# Substitutions in a minibinder against a cupin domain-containing protein

The target is a cupin domain-containing protein.

Target sequence: MKPGEKYTAQYMVAVFTPGMTTPVHRHPGPEAWYTLSGEVCLETPNGKVVGRAGESTIVPAGPPMKLTATGTEKRRSLVLILHETSEPSGILASDWTPKGLCK

Starting binder sequence: MSNIEESFKLSKDEAIKKLKKMLRKSKDPEFRLILRSVIRFLKFAKKLGLPVKVTIEYLTPDGEFINIVIDVNN

Backbone model:
Amino acid sequence: MKPGEKYTAQYMVAVFTPGMTTPVHRHPGPEAWYTLSGEVCLETPNGKVVGRAGESTIVPAGPPMKLTATGTEKRRSLVLILHETSEPSGILASDWTPKGLCK
Amino acid sequence: MSNIEESFKLSKDEAIKKLKKMLRKSKDPEFRLILRSVIRFLKFAKKLGLPVKVTIEYLTPDGEFINIVIDVNN
């Protein structure tokens, strides 16, 4: 964190039914999740990351991404998004097209 | 659908005290996990002297949406 900047810590429980997905987006700040149930797949330009119950995942600020709830149960994750208060927590992105790795 | 919205401007000590009170009253394990995580974050921010804002967005099992915003200055 930068000295003198005000930061917002956004806490939520993200709930996705199987097959639900986000638009392509990016975060100005880092994101962390701890998956409580279900399975989640995140595609970035570097490939995919799968999170399952009991696992933590760090999502760096910057890269575009698309998240999909995979598997047969609802995905529930405790999510923290940390960002400068003057910035949005997420931004729609159009500069990258997923390869469809999370199916 | 019912909503619970609360917004506070508090010192870090006041925010921690308020969140601990909520924690003692809650029987919802996921909400309790959120509250414990936020309390730990605020203790860390206090140690570092960081001005922070915390938002909590939580849909209870009963379908109530809880939205808590704490603007933490000290």

All structures and outcomes described here come from computed predictions of the interface, not from measurements.

## The binder's second strand and its surroundings

The first mutant combines Val52Ala and Glu57Asn in the binder and is computed to be strongly unfavorable. In the starting design, Val52 only grazes target Lys6 and Tyr7, while Glu57 shares a backbone hydrogen bond with target Tyr11. The mutant cannot be placed reliably on the target, and the two effects cannot be separated here. The starting sequence remains the working design.

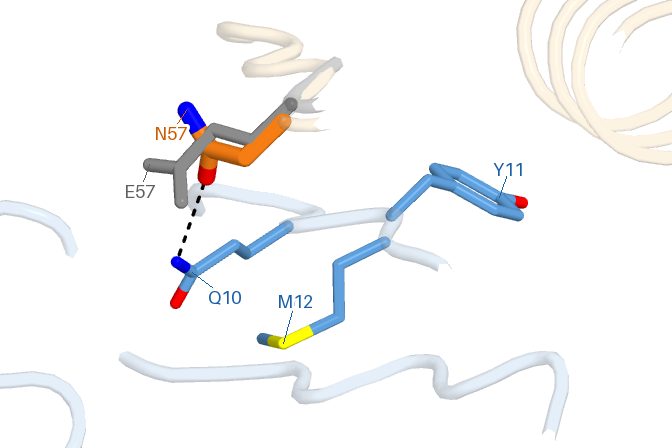
Glu57Asn is shown beside target Gln10, Tyr11 and Met12, with the old side chain gray, the new one orange and target residues blue. Each close-up shows one of several predicted models, with close polar atoms joined by dashes; the discussion ignores those that don't recur across predictions.

Pairing Phe41Tyr with Glu57Phe is predicted to be very harmful. Phe41, on the binder's second helix, normally rests against target Ala9, a nonpolar contact that may not suit an added hydroxyl. However, position 57 also trades its charge for an aromatic ring, and no dependable pose emerges to show which change matters.

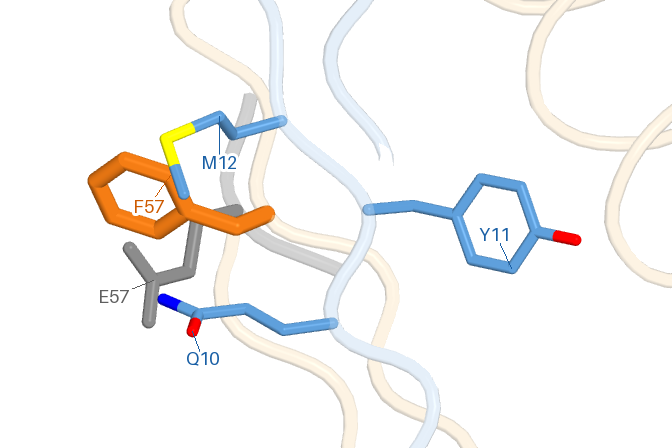
Glu57Phe is overlaid on the earlier pose near target Gln10, Tyr11 and Met12.

Pro51Lys alone is computed to be favorable and enters the working design. Like the proline, Lys51 lies against target Lys6, but it adds a backbone hydrogen bond with target Tyr7, while binder Lys53 loses its packing against target Thr8. Proline has no amide hydrogen and restricts the backbone, so replacing it plausibly extends the pairing between binder and target strands, provided their alignment is kept.

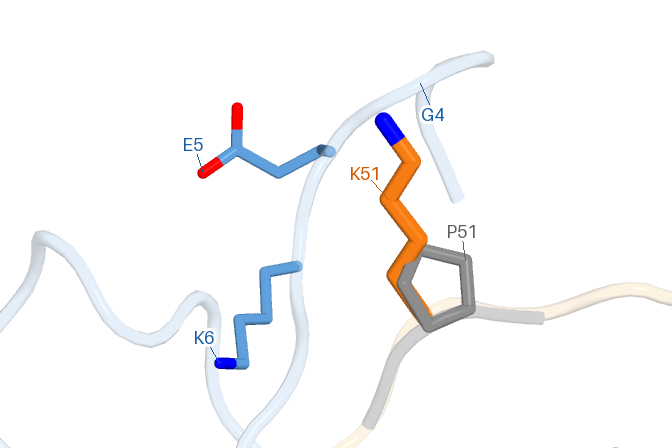
Pro51Lys is shown with target Gly4, Glu5 and Lys6.

Ile4Thr and Thr60Ser together are predicted to be helpful, and both are carried forward. Position 4 has no stable target contact before or after, whereas Ser60 now brushes target Arg76. Nearby, the backbone of binder Leu59 gains a hydrogen bond to that arginine. On the binder helix, Ser37 gains a hydrogen bond to target Tyr11, and Ile34 trades contact with target Val13 for Tyr11. The smaller serine may let the binder settle differently, although neither substitution is tested alone.

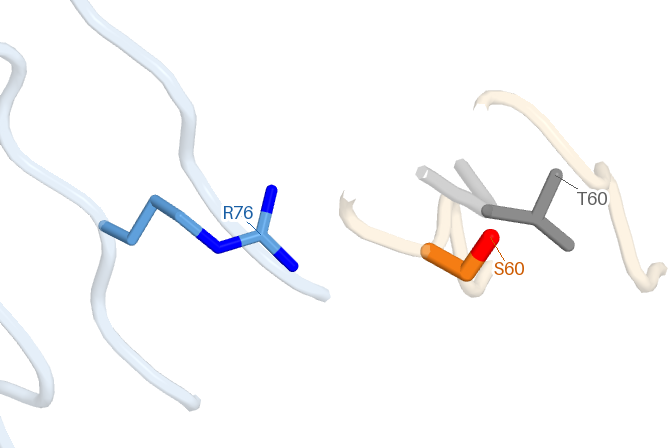
Thr60Ser is shown next to target Arg76.

The combination of Val52Ala, Glu57Tyr and Leu59Ala is computed to be unfavorable and is not kept. The binder shifts, so that Tyr57 pairs its backbone with target Val13 and Val15, where Glu57 pairs with Tyr11 and Val13. Tyr57 also packs against target Met12, Ala14 and Phe16, Ala59 reaches target Val15, Phe16 and Lys74, and Ala52 grazes target Thr8 and Ala9. Despite these and other new contacts, binder Glu30, Leu33 and Ile34 lose their packing against target Leu36, Leu78 and Tyr11, respectively. The displaced helix may cost more than the strand gains.

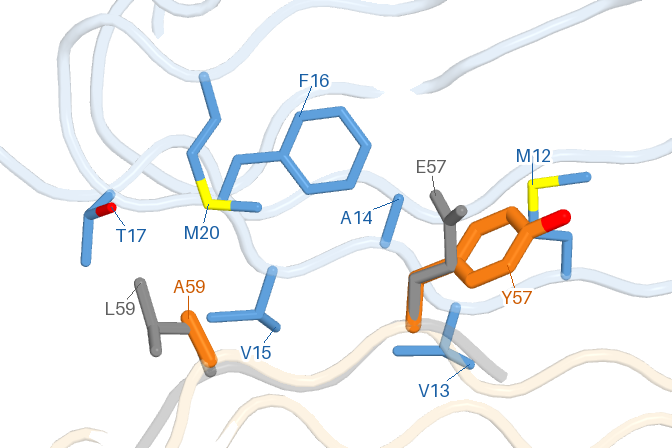
Glu57Tyr and Leu59Ala are shown along target Met12 to Thr17, with the old binder overlaid on the new pose.

A mutant carrying Val38Ile, Val54Lys and Glu57Thr is predicted to be very harmful, and it yields no reliable pose. In the working design, Val38 on the helix and Val54 on the strand both touch target Tyr11, while Glu57 pairs with the backbone of target Tyr11 and Val13. Extra bulk or a partly buried charge beside the tyrosine could be responsible, as could the loss of the glutamate.

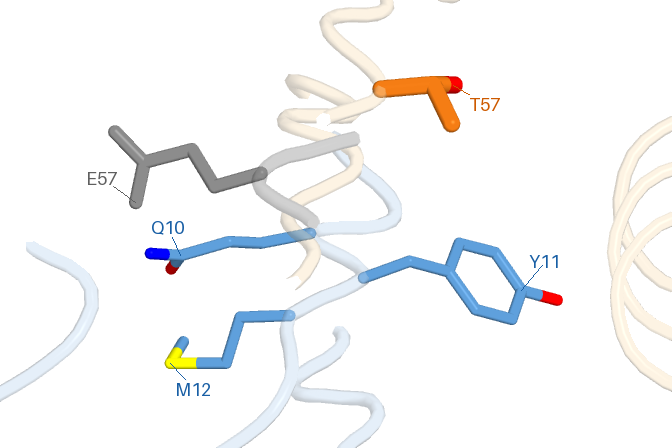
Glu57Thr is overlaid on the earlier pose beside target Gln10, Tyr11 and Met12.

On its own, Glu57Asn is computed to be strongly unfavorable. The backbone hydrogen bonds with target Tyr11 and Val13 give way to a faint contact with Val13, and binder Ile34, Ser37 and Val54 each lose an interaction with target Tyr11. A side chain can thus matter even where the contacts run through the backbone, perhaps here because asparagine is poorly suited to a β-strand. This substitution could by itself account for the result of the first mutant.

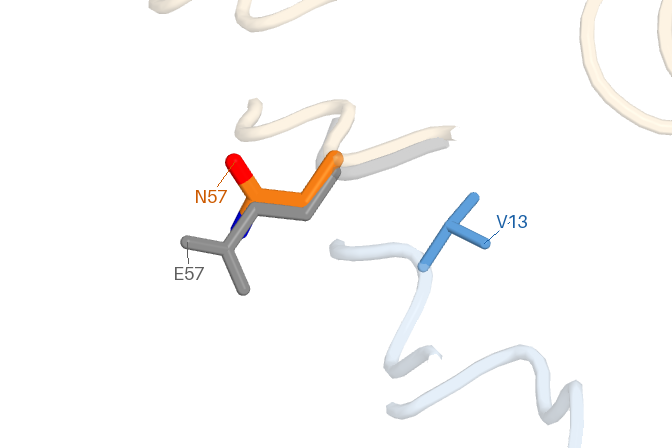
Glu57Asn is shown near target Val13, with the old binder overlaid on the new pose.

## The helix face and the binder's sheet

Ile34Thr with Phe41Tyr is predicted to be severely harmful, leaving no trustworthy model of the complex. In the working design, Ile34 lies against target Tyr11 and Leu78, and Phe41 against target Ala9 and Leu82. Both substitutions bring a hydroxyl to this largely hydrophobic surface, where it may shed water without finding a new partner. Their individual shares are unknown.

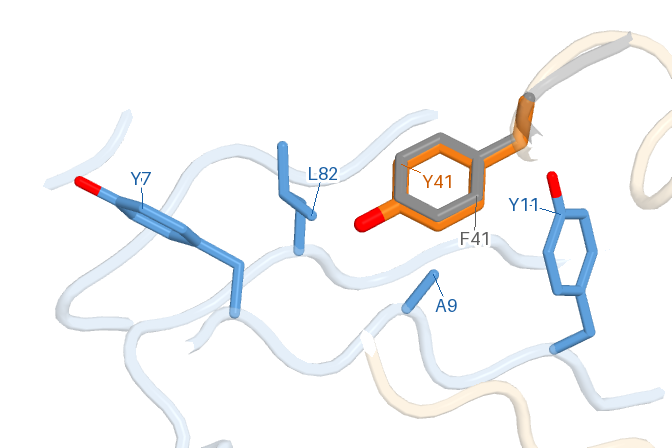
Phe41Tyr is overlaid on the earlier pose among target Tyr7, Ala9, Tyr11 and Leu82.

Ser7Lys, in the binder's first strand, is predicted to be harmless but brings no gain and is not adopted. Neither side chain makes a lasting contact with the target, which fits the lack of change.

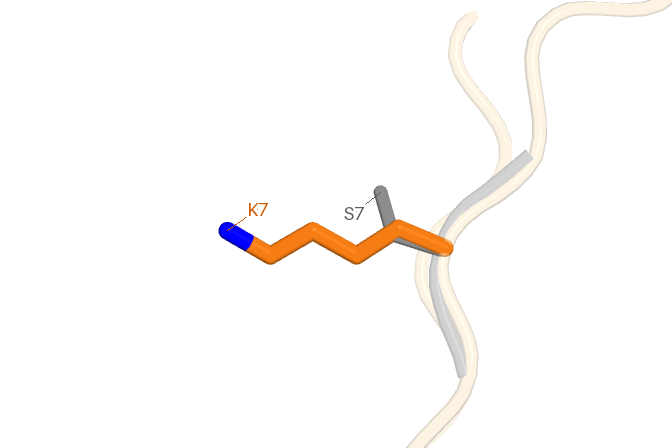
Ser7Lys is shown with no target residue close enough to draw.

The single substitution Lys53Asn is computed to be highly unfavorable. Lys53 sits within the paired strand, where its backbone forms hydrogen bonds with target Tyr7 and Ala9, and the mutant has no reliable placement. Asparagine could make the same bonds in principle, but its short polar side chain can compete for backbone partners and often favors turns, which may unsettle the strand.

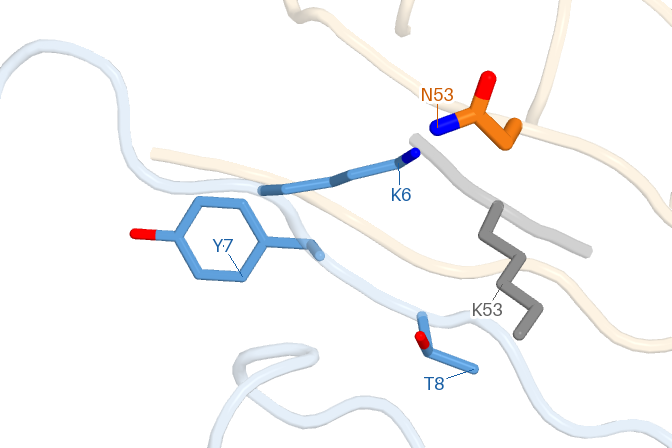
Lys53Asn is overlaid on the earlier pose opposite target Lys6, Tyr7 and Thr8.

Together, Leu33Ile, Val38Ala and Val52Ala are predicted to be helpful, and all three join the working design. Ile33 keeps the contact with target Leu78 and also reaches target Tyr34. Ala38 still touches target Tyr11 and adds a hydrogen bond to it through its own backbone, while position 52 continues to graze target Lys6 and Tyr7. Binder Glu30, Phe41 and Lys53 gain packing against target Leu78, Tyr7 and Thr8, respectively. The reshaped and smaller side chains may let the helix sit more snugly on the target's sheet, but no single substitution can be credited.

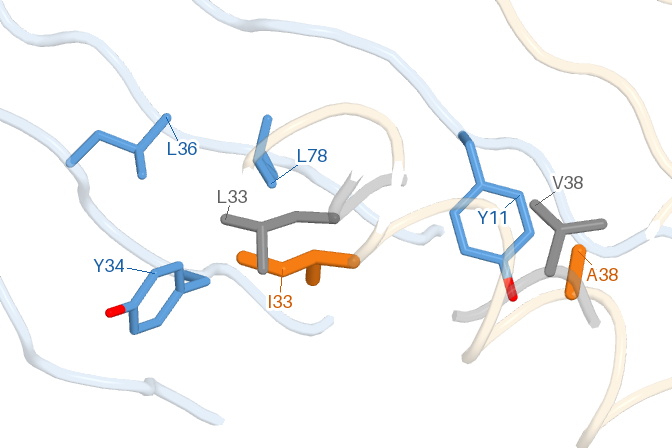
Leu33Ile and Val38Ala are shown with target Tyr11, Tyr34, Leu36 and Leu78.

## The strand edge around target Lys6 to Ala9

The double mutant with Asp71Tyr and Val72Tyr is computed to be strongly unfavorable. Asp71, on the binder's third strand, normally forms a salt bridge with target Lys6, which Val72 only skims. With no credible pose for the mutant, the lost charge pair and the bulk of two adjacent rings both remain possible causes.

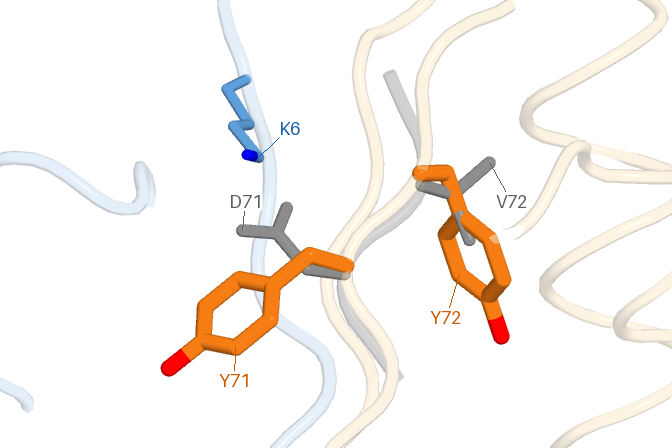
Asp71Tyr and Val72Tyr are overlaid on the earlier pose near target Lys6.

Combining Met1Gly, Lys53Asn and Pro61Lys is predicted to be very harmful, and the complex cannot be modelled with confidence. In the working design, Met1 has no stable target contact, Lys53 pairs with target Tyr7 and Ala9 and touches Thr8, and Pro61 rests against target Arg76. A lysine at position 61 might repel that arginine, but Lys53Asn may be enough to explain the loss.

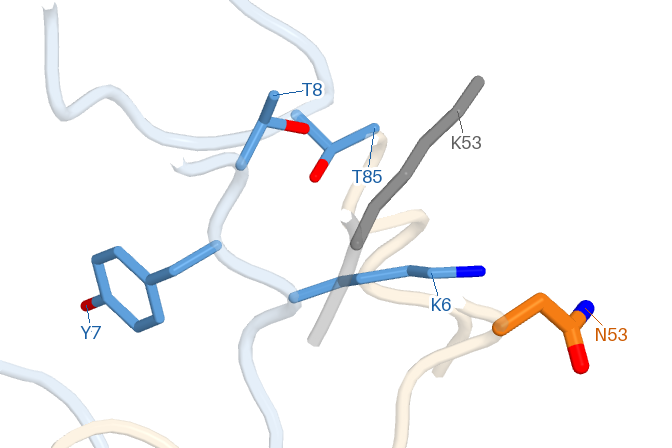
Lys53Asn is overlaid on the earlier pose with target Lys6, Tyr7, Thr8 and Thr85.

Lys53Asn alone, now in the updated working design, is again computed to be highly unfavorable. Once more no reliable pose is found. The added helix contacts apparently cannot compensate for an asparagine opposite target Tyr7 to Ala9.

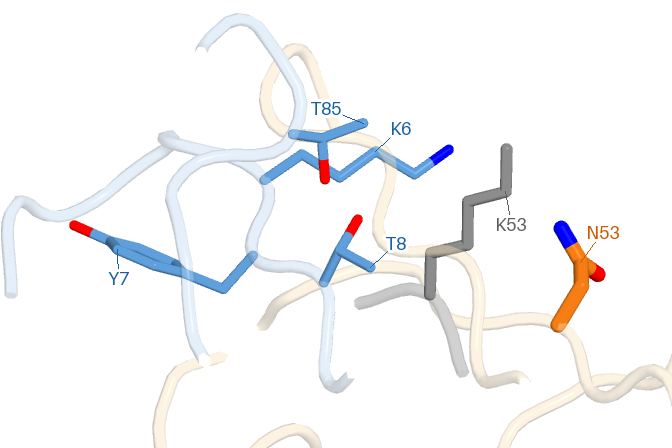
Target Lys6, Tyr7, Thr8 and Thr85 are drawn around Lys53Asn, overlaid on the earlier pose.

Lys51Leu is predicted to be severely harmful. Lys51 pairs its backbone with target Glu5 and Tyr7 and touches Lys6, whereas Leu51 pairs with target Tyr7 and Ala9 and touches Thr8 and Thr85. This end of the strand has therefore slipped by two residues. The helix makes some new contacts, but binder Ile33 loses target Tyr34 and Leu78, and binder Glu30 also loses Leu78. Leucine may prefer the site by the two threonines, drawing the helix off its hydrophobic patch.

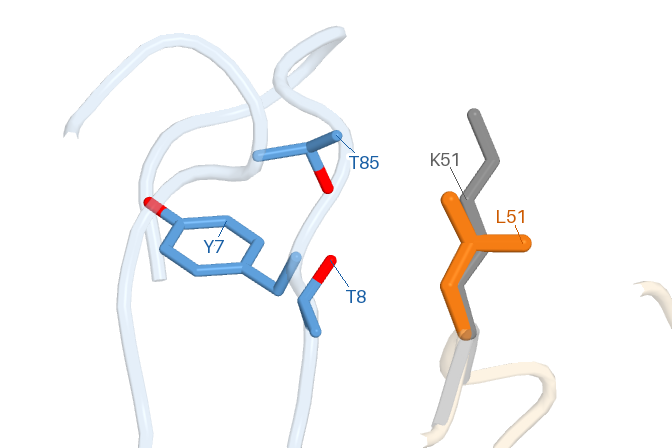
Lys51Leu is shown with target Tyr7, Thr8 and Thr85, with the old binder overlaid on the new pose.

The mutant with Glu5Thr, Lys53Asn and Glu57Asn is computed to be strongly unfavorable and has no dependable pose. Binder Glu5 makes no lasting target contact, but positions 53 and 57 supply backbone bonds to target Tyr7, Ala9, Tyr11 and Val13. Since each asparagine is damaging alone, the result says little about Glu5Thr.

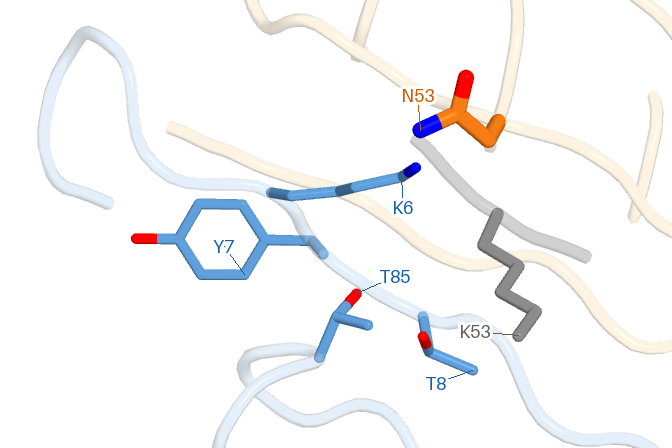
Lys53Asn appears on the earlier pose beside target Lys6, Tyr7, Thr8 and Thr85.

Lys53Asn paired with Pro61Lys is likewise predicted to be very harmful. The substitutions affect both the strand opposite target Tyr7 to Ala9 and the loop against target Arg76, and no reliable placement results. Because Pro61Lys appears only alongside Lys53Asn, its own effect is unresolved.

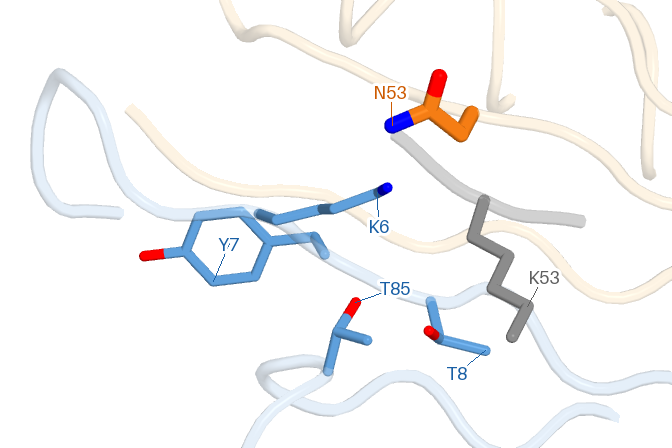
Lys53Asn is superimposed on the earlier pose near target Lys6, Tyr7, Thr8 and Thr85.

Phe44Tyr and Lys53Leu together are computed to be neutral, so the working design is unchanged. Position 44 has no stable target contact with either ring. Leu53 preserves the backbone bonds with target Tyr7 and Ala9 and the packing against Thr8. The positive charge at position 53 therefore seems dispensable, and the trouble with asparagine more likely lies in its backbone preferences or its small nonpolar surface.

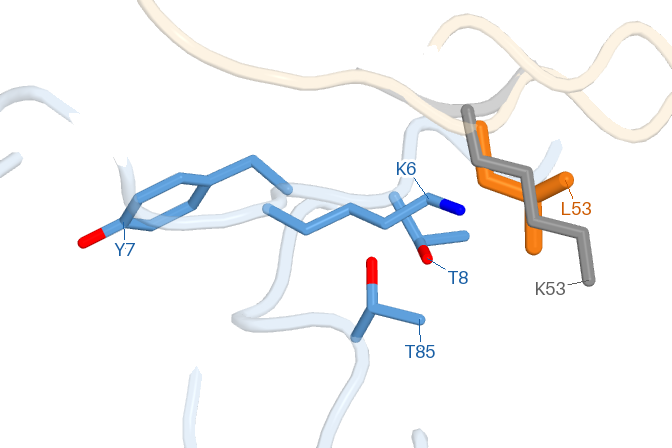
Lys53Leu is shown with target Lys6, Tyr7, Thr8 and Thr85.

Lys51Gly is predicted to be harmless, though it offers no advantage and is not retained. Glycine gives up the packing against target Lys6 but keeps the backbone bonds with target Glu5 and Tyr7. Taken with the proline and leucine results, this suggests that position 51 contributes mainly through backbone pairing in this particular alignment.

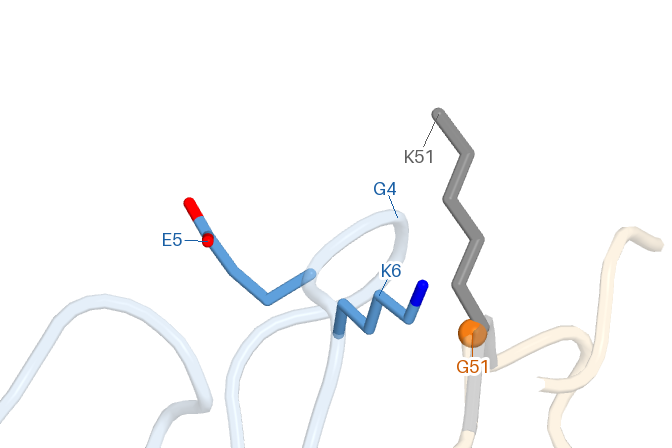
Lys51Gly is shown beside target Gly4, Glu5 and Lys6.

## The interface as a whole

The best design carries Ile4Thr, Leu33Ile, Val38Ala, Pro51Lys, Val52Ala and Thr60Ser. It is computed to be far more favorable than the starting design, and its interface is predicted with confidence.

Final binder sequence: MSNTEESFKLSKDEAIKKLKKMLRKSKDPEFRIILRSAIRFLKFAKKLGLKAKVTIEYLSPDGEFINIVIDVNN

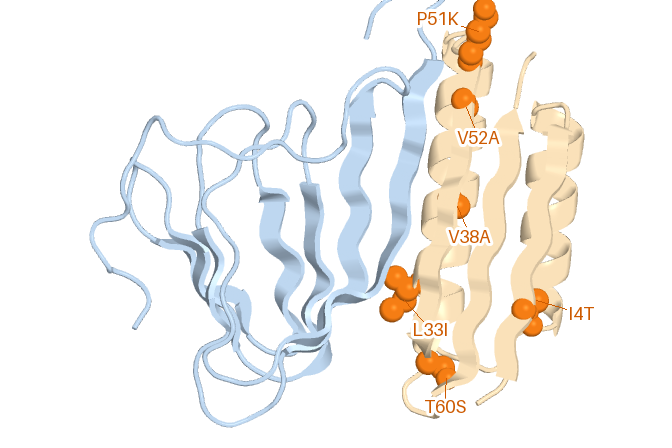
The final complex is shown with the target pale blue, the binder pale orange and the side chains that differ from the start as orange spheres.

The predictions favor a binder strand that extends the target's sheet, with positions 51, 53, 55 and 57 pairing their backbones along target Glu5 to Val13. Lysine or glycine suits position 51, and lysine or leucine, each able to pack against target Thr8, suits position 53. Glutamate is preferred at 57, although only asparagine is tested there in isolation.

They also favor a mostly nonpolar helix face, with Ile33 and Ile34 over target Leu78 and Phe41 against target Tyr7, Ala9 and Leu82. Target Tyr11 is central, surrounded by binder Ile34, the small Ser37 and Ala38, and the aliphatic Val54 and Ile56. At either end, the acidic binder residues Glu30 and Asp71 form salt bridges with target Arg76 and Lys6, respectively.

The predictions most clearly disfavor asparagine at binder positions 53 and 57, leucine or proline at 51, and changes that slide the strand out of alignment. On the weaker evidence of combined substitutions, they also argue against added hydroxyls at 34 and 41, a charge at 54, and tyrosines at 71 and 72.